Designing an antibody Fv against a Nocardioides antitoxin protein

The starting design is an antibody Fv that sits on a largely helical surface of its target, the antitoxin Xre/MbcA/ParS-like toxin-binding domain-containing protein from Nocardioides baekrokdamisoli. All structures and binding outcomes here are computed predictions rather than measurements.

Target sequence: MRATEVRETPLDATQIKAVESLKSGDGLALLGLVVGQLASVESETLYKLLDVKPAHLERLVHGRTSIPKTVAAKWKPLADVLAQVRLVLEDEYLETWLRTPTPDLQGNTPLKCLTGNSRDRAKVAALAEHFSQTSFS

Starting design: VH: QVQLKQSGPGLVQPSQSLSITCTVSGFSDTRDAVHWVRQSPGKGLEWLGLITPLNFTLYSPAFISRLSISEDNSKSQVFFKMNSLQADDTAIYFCAREEGRRHKRRLAYWGQGTSVTVSS VL: DIVMTQSQKFMSTTVGDRVSITCKASQNVNSYLAWYQQKPGQSPKLLIYSASTRNTGVPDRFTGSGSGTDFTLTISNMQSEDLADYFCQQLYDLANPTFGGGTKLEIK

Structure prediction before any mutation:
Amino acid sequence: MRATEVRETPLDATQIKAVESLKSGDGLALLGLVVGQLASVESETLYKLLDVKPAHLERLVHGRTSIPKTVAAKWKPLADVLAQVRLVLEDEYLETWLRTPTPDLQGNTPLKCLTGNSRDRAKVAALAEHFSQTSFS
Amino acid sequence: QVQLKQSGPGLVQPSQSLSITCTVSGFSDTRDAVHWVRQSPGKGLEWLGLITPLNFTLYSPAFISRLSISEDNSKSQVFFKMNSLQADDTAIYFCAREEGRRHKRRLAYWGQGTSVTVSS
Amino acid sequence: DIVMTQSQKFMSTTVGDRVSITCKASQNVNSYLAWYQQKPGQSPKLLIYSASTRNTGVPDRFTGSGSGTDFTLTISNMQSEDLADYFCQQLYDLANPTFGGGTKLEIK
């Protein structure tokens, strides 16, 4: 399997703080920075699910504007799972992994599971939690 | 200290399968990939594939049809299996641990190697 | 695939000499380049990563340079223990991080 082109954009101080906020679970405004870095090819499904365009997302990140309740409700379940995944899978592998059919997900892609129902999202979260627990000393 | 210890058979019959286990200890970052690389006198070092957490694998196009990499996180083990071996698959097989991100990515720690001979 | 070419397969040298080993990528790999040393019967040992950053414990006489497609490993004040094979590897292509063919240093 051939990896997709990985973006090489150095993170500035605001973007680093955004990524750290996702790890703390307080990163809804900053989820879109992660999406923008991961969407090296157009993924209409992901942008449609998040109900955001790249330019709007950048304004949210850099302007520190409030996230509407309706947008937050759509983003939080996905952001929480992605934050768990990012604890165990580094960003450069994440985009390729999202699009790769995976045996542990019955041959579905992680992206399909994350954009599916809550049960499918929970399967992804369970994988990330399991590995995190086995990596504790 | 990160350490990789390899085990597996050294002599294989043609058309048989090769299986090697790499036991990884002393993790500095559990997200780092484990790579497989082989070395033969005629071809030097050849990259074969890798595995990351969540059982995510990437394979060299030259080997993807007969290569399988898997892991058992509870035992800190990575399993390498290659099918349909031929005489020119005679090589030393290494597992190696990736370290670093982006331009700093490198294979920082290597197993001791498994010498594999495929009888002609 | 990104082809990594080390045009010198063998190089003869003398203790104290300055040796330069070249590595050329078939396309831009930025600074995603590592150098490895391998002595007979041993596993490869990381020398340089990010094209020019020495790994911990690597003597100052080893320097890496270059970016893009052309890279050089330079060994100043060559020592007898530097007798080894030297390989470059690009790690730009996440799914196929290929190696160069190697350069064998021989001490006269």

Numbering is sequential along each chain. The heavy-chain CDR-H2 loop lies on a hydrophobic patch that includes target V88, L89, Y93 and W97, while CDR-H3 arginines pair with target E90 and E92. Light-chain L94 also rests on target Y93. Each mutant is made from, and compared with, the best design so far, called the working design.

Mutant 1 combines heavy-chain Y59R and G100Q with light-chain L94F. Y59 has no stable contact, G100 grazes target E90, and L94 leans on target Y93. Basically, these edits push predicted binding sharply downward. No reliable pose emerges, so crowding by the larger side chains is only a guess.

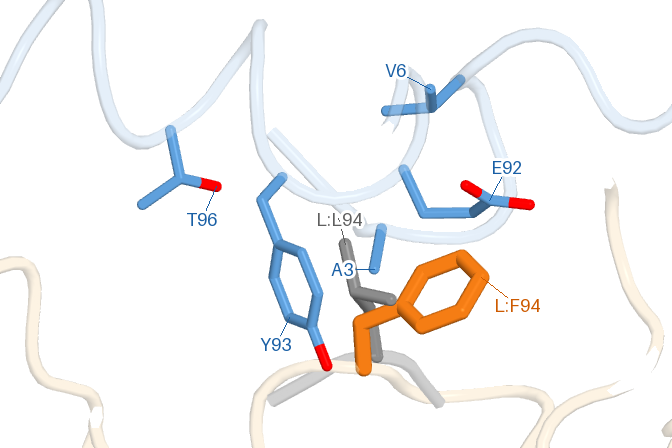
Light-chain L94F near target A3, V6, E92, Y93 and T96, with the old side chain gray, the new one orange and target residues blue. Only one of the repeated predictions is pictured each time, with dashes for its possible hydrogen bonds; the discussion ignores those that don't recur across predictions.

Mutant 2 carries heavy-chain T30S, L58I and R102L. T30 brushes target S135, L58 brushes target Y93 and T96, and R102 lies against target E92, hydrogen-bonding to it through its own backbone. With these edits in place, the target is predicted to be engaged far worse than by the working design. The Fv cannot be placed confidently. Losing a positive charge beside an acidic patch may contribute.

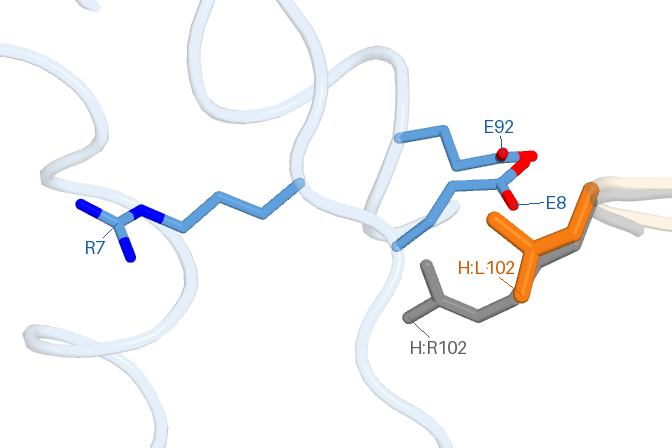
Heavy-chain R102L, laid onto the earlier pose, with target R7, E8 and E92.

Mutant 3 pairs heavy-chain T52G with light-chain L94I. Both old residues contact target Y93. With this pair, the modelled association seems to hold, and the working design stays unchanged. I94 reaches target E92 as well as Y93, but heavy-chain G52, A33 and L50 no longer pack against that tyrosine. The gains and losses may cancel.

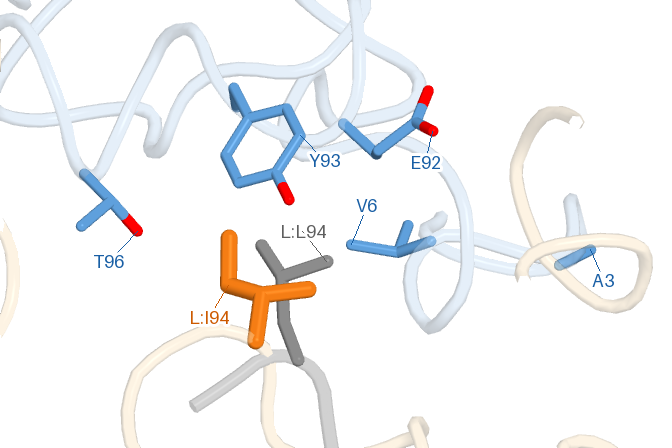
Light-chain L94I with target A3, V6, E92, Y93 and T96.

Mutant 4 carries heavy-chain R101S and H103G. R101 forms a salt bridge with target E90, and H103 has no regular partner. This variant gains predicted affinity and becomes the working design. S101 only skims target E92, but the pose shifts: heavy-chain L54 reaches target S135, F56 reaches target L89 and F131, and D32 moves away from target E90. Extra packing and less repulsion may outweigh the lost bridge.

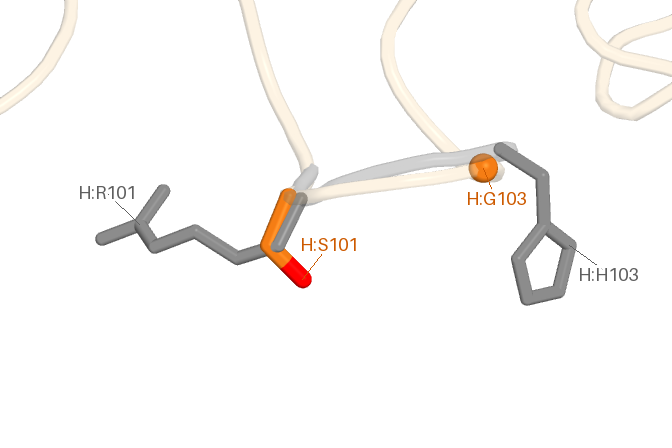
Heavy-chain R101S and H103G, with the old binder laid onto the new pose and no target residue close enough to draw.

Mutant 5 combines heavy-chain T57Q with light-chain L94I. T57 makes no lasting contact, while L94 now sits against target E92 and Y93. By the model's reckoning, this is a stronger binder than the working design, and both edits carry forward. I94 keeps those partners and Q57 stays free. In another pose shift, heavy-chain T30 hydrogen-bonds to the backbone of target L87, while the packing gained in mutant 4 disappears. Isoleucine's branching may seat the light chain better, though neither edit is tested alone.

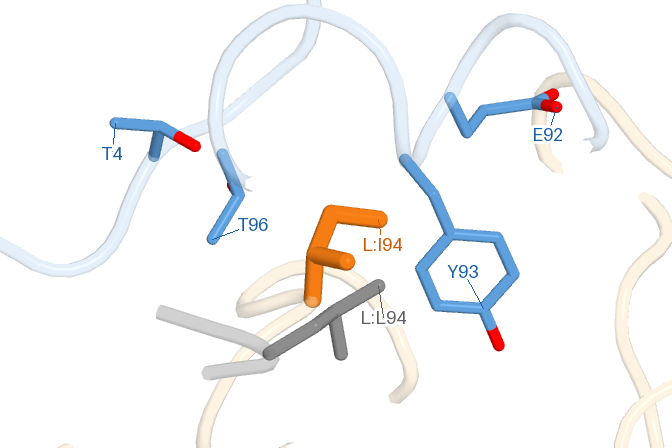
Light-chain L94I with target T4, E92, Y93 and T96.

Mutant 6 has heavy-chain T52A and Q57I plus light-chain I94L. T52 rests on target L89, Q57 is free, and I94 meets target E92 and Y93. Our model suggests that these edits hinder recognition of the target. A52 scarcely reaches target L89, I57 grazes target T100, and L94 keeps the same partners. Thinner packing at position 52 and loss of the heavy-chain T30 hydrogen bond could both matter.

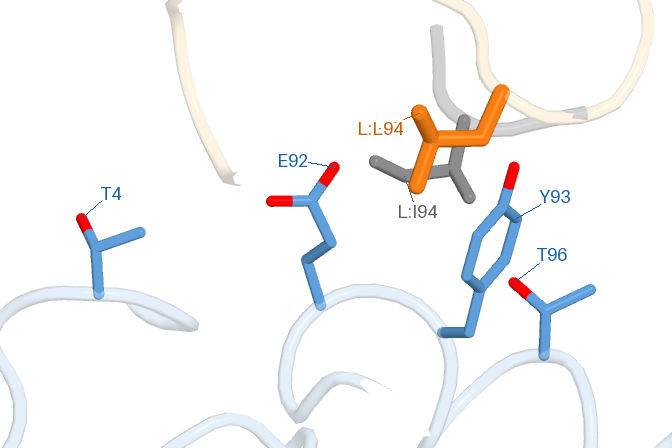
Light-chain I94L with target T4, E92, Y93 and T96.

Mutant 7 joins heavy-chain F56L to light-chain D93N and I94L. F56 covers target T96, W97 and T100, D93 has no stable contact, and I94 touches target E92 and Y93. Basically, the combination pushes predicted binding downward. The pose shifts, putting L56 against target W97 and F131 and breaking the heavy-chain T30 hydrogen bond. I94L is shared with mutant 6, which makes it a suspect, although its partners are unchanged.

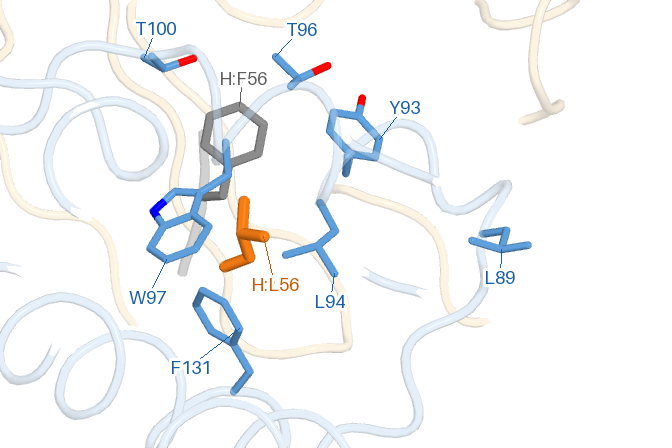
Heavy-chain F56L with target L89, Y93, L94, T96, W97, T100 and F131.

Mutant 8 carries heavy-chain S101P and R102F. S101 lightly touches target E90 and E92, and the R102 backbone bonds to target E92. With these in place, predicted engagement is far worse than for the working design. There is no trustworthy pose. Proline may distort the loop, and phenylalanine probably suits the acidic surroundings poorly.

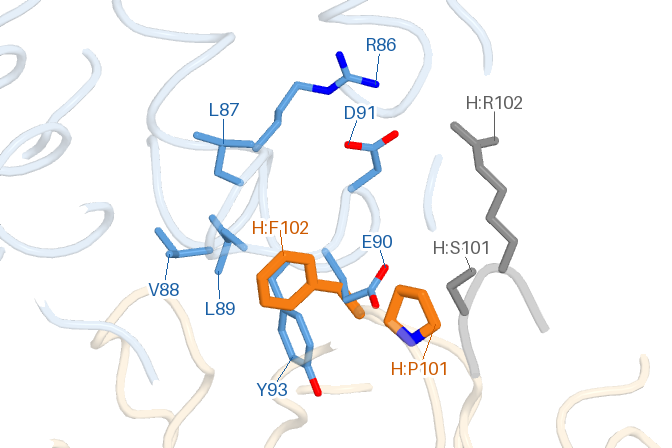
Heavy-chain S101P and R102F, laid onto the earlier pose, with target R86 through D91 and Y93.

Mutant 9 carries heavy-chain D32W and F56N. D32 is again near the like-charged target E90, and F56 lies on target T96, W97 and T100. With these edits, the modelled association seems to deteriorate badly. The Fv docks differently, with N56 hydrogen-bonding to target Q84 and E129 and W32 brushing target Q133. A polar residue at 56 may be unable to hold the original patch, though the bulky tryptophan could also dislodge the Fv.

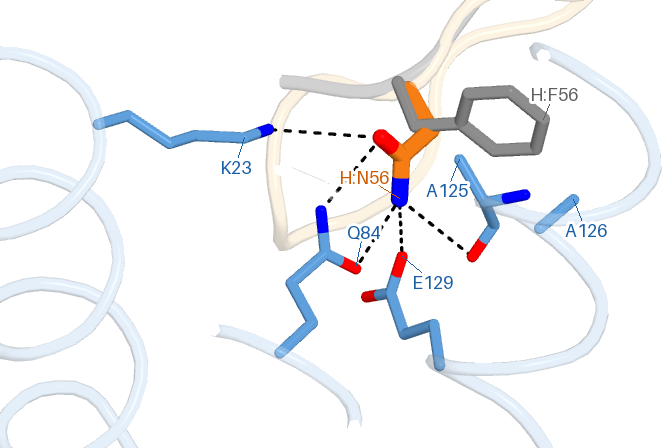
Heavy-chain F56N, with the old binder laid onto the new pose, near target K23, Q84, A125, A126 and E129.

Mutant 10 has heavy-chain A33S and G103A. A33 just reaches target Y93, and G103 has no regular partner. This variant loses a great deal of predicted affinity. No dependable pose is found, and the old contacts do not explain so large an effect.

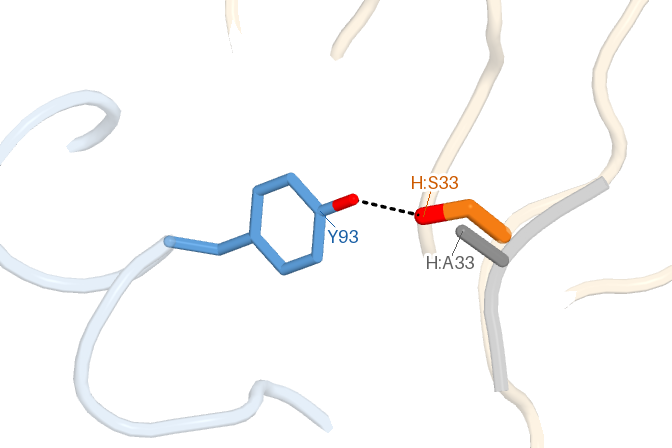
Heavy-chain A33S with target Y93.

Mutant 11 carries heavy-chain R31Y and G100Y. R31 runs along target L87 through E90 and forms a salt bridge with that glutamate, which G100 grazes. By the model's reckoning, this is a much weaker binder than the working design. Its placement is uncertain. The lost charge could be responsible, as could a ring where the loop may need glycine's small size or flexibility.

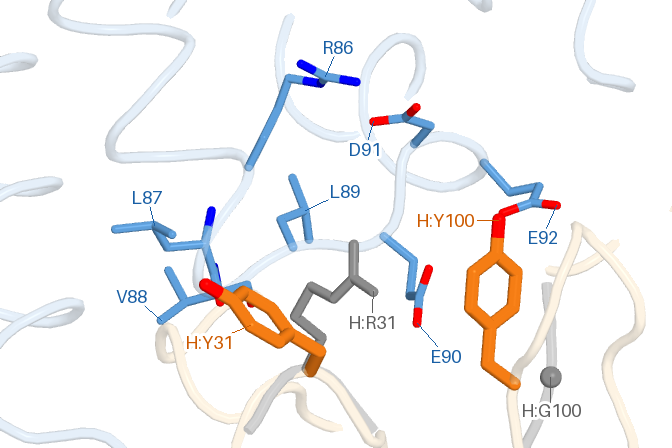
Heavy-chain R31Y and G100Y, laid onto the earlier pose, with target R86 through E92.

Mutant 12 combines heavy-chain E98K and S101T with light-chain Y92S. E98 lies against target Y93 and hydrogen-bonds to it, S101 skims target E90 and E92, and Y92 skims target E5. Our model suggests that this set hinders recognition. K98 forms salt bridges with target E90 and E92, while T101 and S92 make no consistent contact. The new bridges apparently fail to repay the losses, which include the bond to the tyrosine.

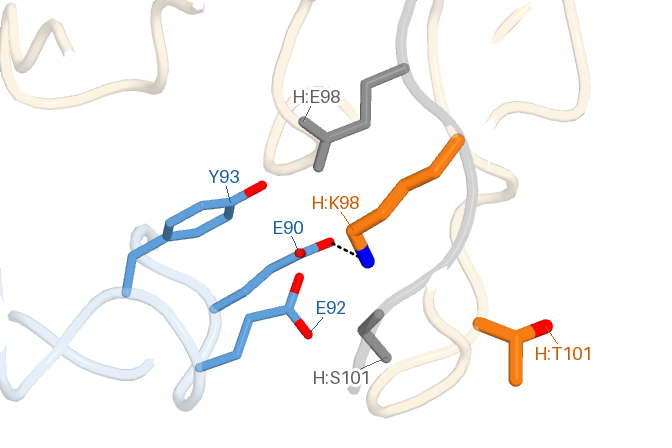
Heavy-chain E98K and S101T with target E90, E92 and Y93.

Mutant 13 combines heavy-chain F56L and A108E with light-chain A95S. F56 contacts target T96, W97 and T100, and neither alanine has a stable partner. Basically, these edits push predicted binding upward, and all three enter the working design. L56 keeps the old contacts and adds target Y93, S95 grazes target R2, and E108 stays free. Heavy-chain N73 also picks up target F131. Leucine may fit this patch well, but F56L was also in the weaker mutant 7, so the accompanying edits seem to matter.

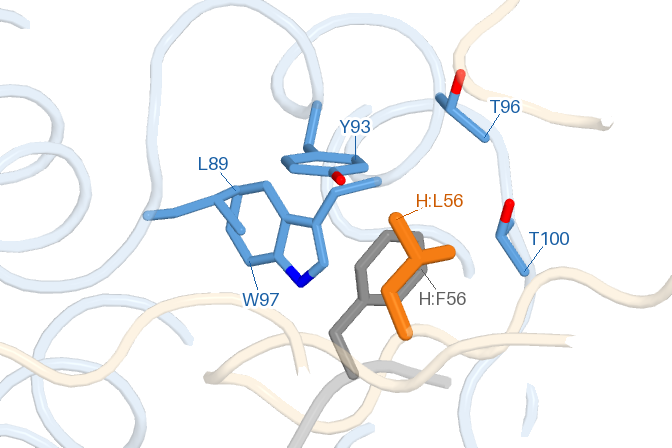
Heavy-chain F56L with target L89, Y93, T96, W97 and T100.

Mutant 14 has heavy-chain P53L and R102K plus light-chain S95G. P53 rests on target V88, the R102 backbone bonds to target E92, and S95 brushes target R2. With these in place, the target is predicted to be engaged far worse. The pose shifts, yet K102 keeps the bond and L53 adds target F131, so the contacts explain little. Losing proline's rigidity may unsettle CDR-H2.

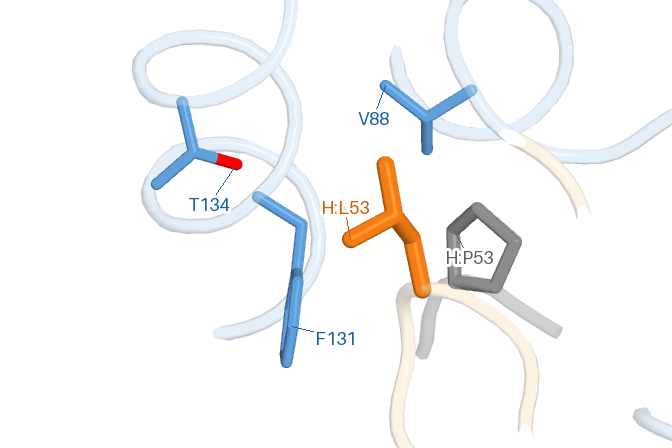
Heavy-chain P53L with target V88, F131 and T134.

Mutant 15 carries heavy-chain S101R and R102L. S101 grazes target E90 and E92, and R102 has its backbone bond to target E92. With this pair, the modelled association seems to deteriorate. R101 forms salt bridges with target E90 and D91, but L102 loses the bond and light-chain I94 comes off target E92. An arginine one position earlier apparently cannot substitute for that hold.

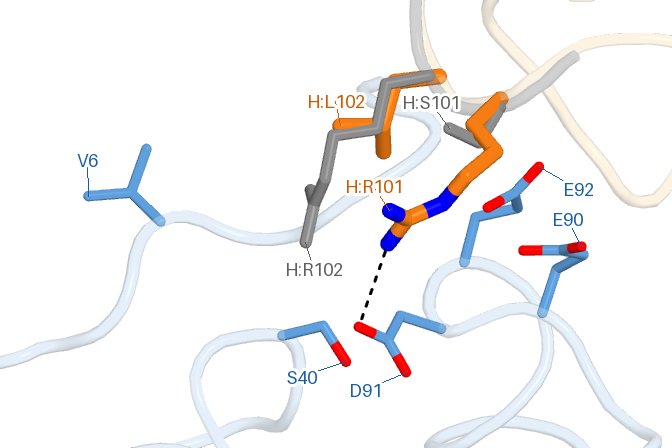
Heavy-chain S101R and R102L with target V6, S40, E90, D91 and E92.

Mutant 16 pairs heavy-chain G100F with light-chain I94T. G100 just reaches target E92, and I94 nestles against target T4, E92 and Y93. This variant loses much of its predicted affinity. No convincing pose emerges. Bulk at 100 may again disturb the loop, and threonine offers less hydrophobic surface than isoleucine.

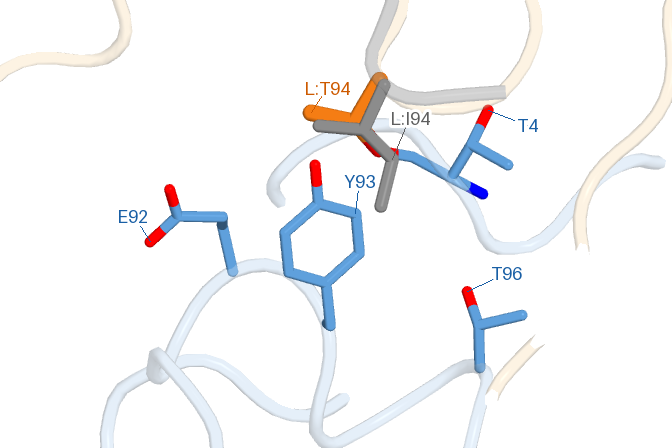
Light-chain I94T, laid onto the earlier pose, with target T4, E92, Y93 and T96.

The best design overall is mutant 13, which carries heavy-chain F56L, T57Q, R101S, H103G and A108E with light-chain L94I and A95S. It is predicted to bind far better than the start, with moderate confidence in its interface.

Final design: VH: QVQLKQSGPGLVQPSQSLSITCTVSGFSDTRDAVHWVRQSPGKGLEWLGLITPLNLQLYSPAFISRLSISEDNSKSQVFFKMNSLQADDTAIYFCAREEGSRGKRRLEYWGQGTSVTVSS VL: DIVMTQSQKFMSTTVGDRVSITCKASQNVNSYLAWYQQKPGQSPKLLIYSASTRNTGVPDRFTGSGSGTDFTLTISNMQSEDLADYFCQQLYDISNPTFGGGTKLEIK

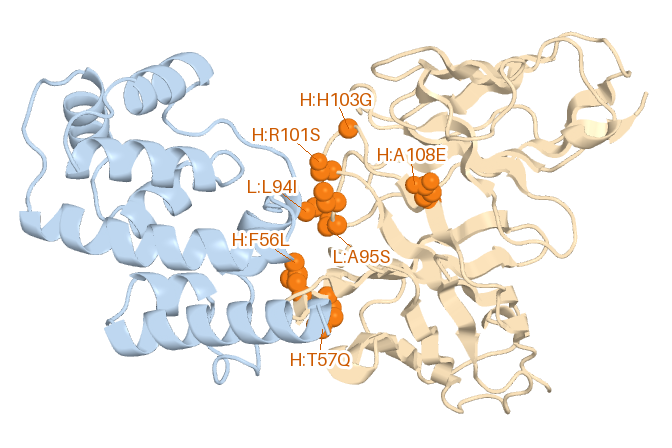
The whole final complex, with the target pale blue, the binder pale orange and side chains that differ from the start as orange spheres.

Since the edits always come in groups, lessons about single positions are inferences. The predictions favor surrounding target Y93 with nonpolar side chains at heavy-chain 33, 50, 56 and 58 and isoleucine at light-chain 94, with hydrogen bonds from heavy-chain E98 and R105. They also favor a hydrophobic CDR-H2 tip, with P53, L54 and leucine or phenylalanine at 56, over the patch around target V88, W97 and F131. Target E92 is held by the heavy-chain R102 backbone and an R105 salt bridge.

The predictions argue against enlarging heavy-chain G100, replacing R102 or P53, or putting a polar residue at heavy-chain 56 or light-chain 94. Nor do they reward extra salt bridges from heavy-chain 98 or 101 when these come at the expense of the hold on target E92 and Y93.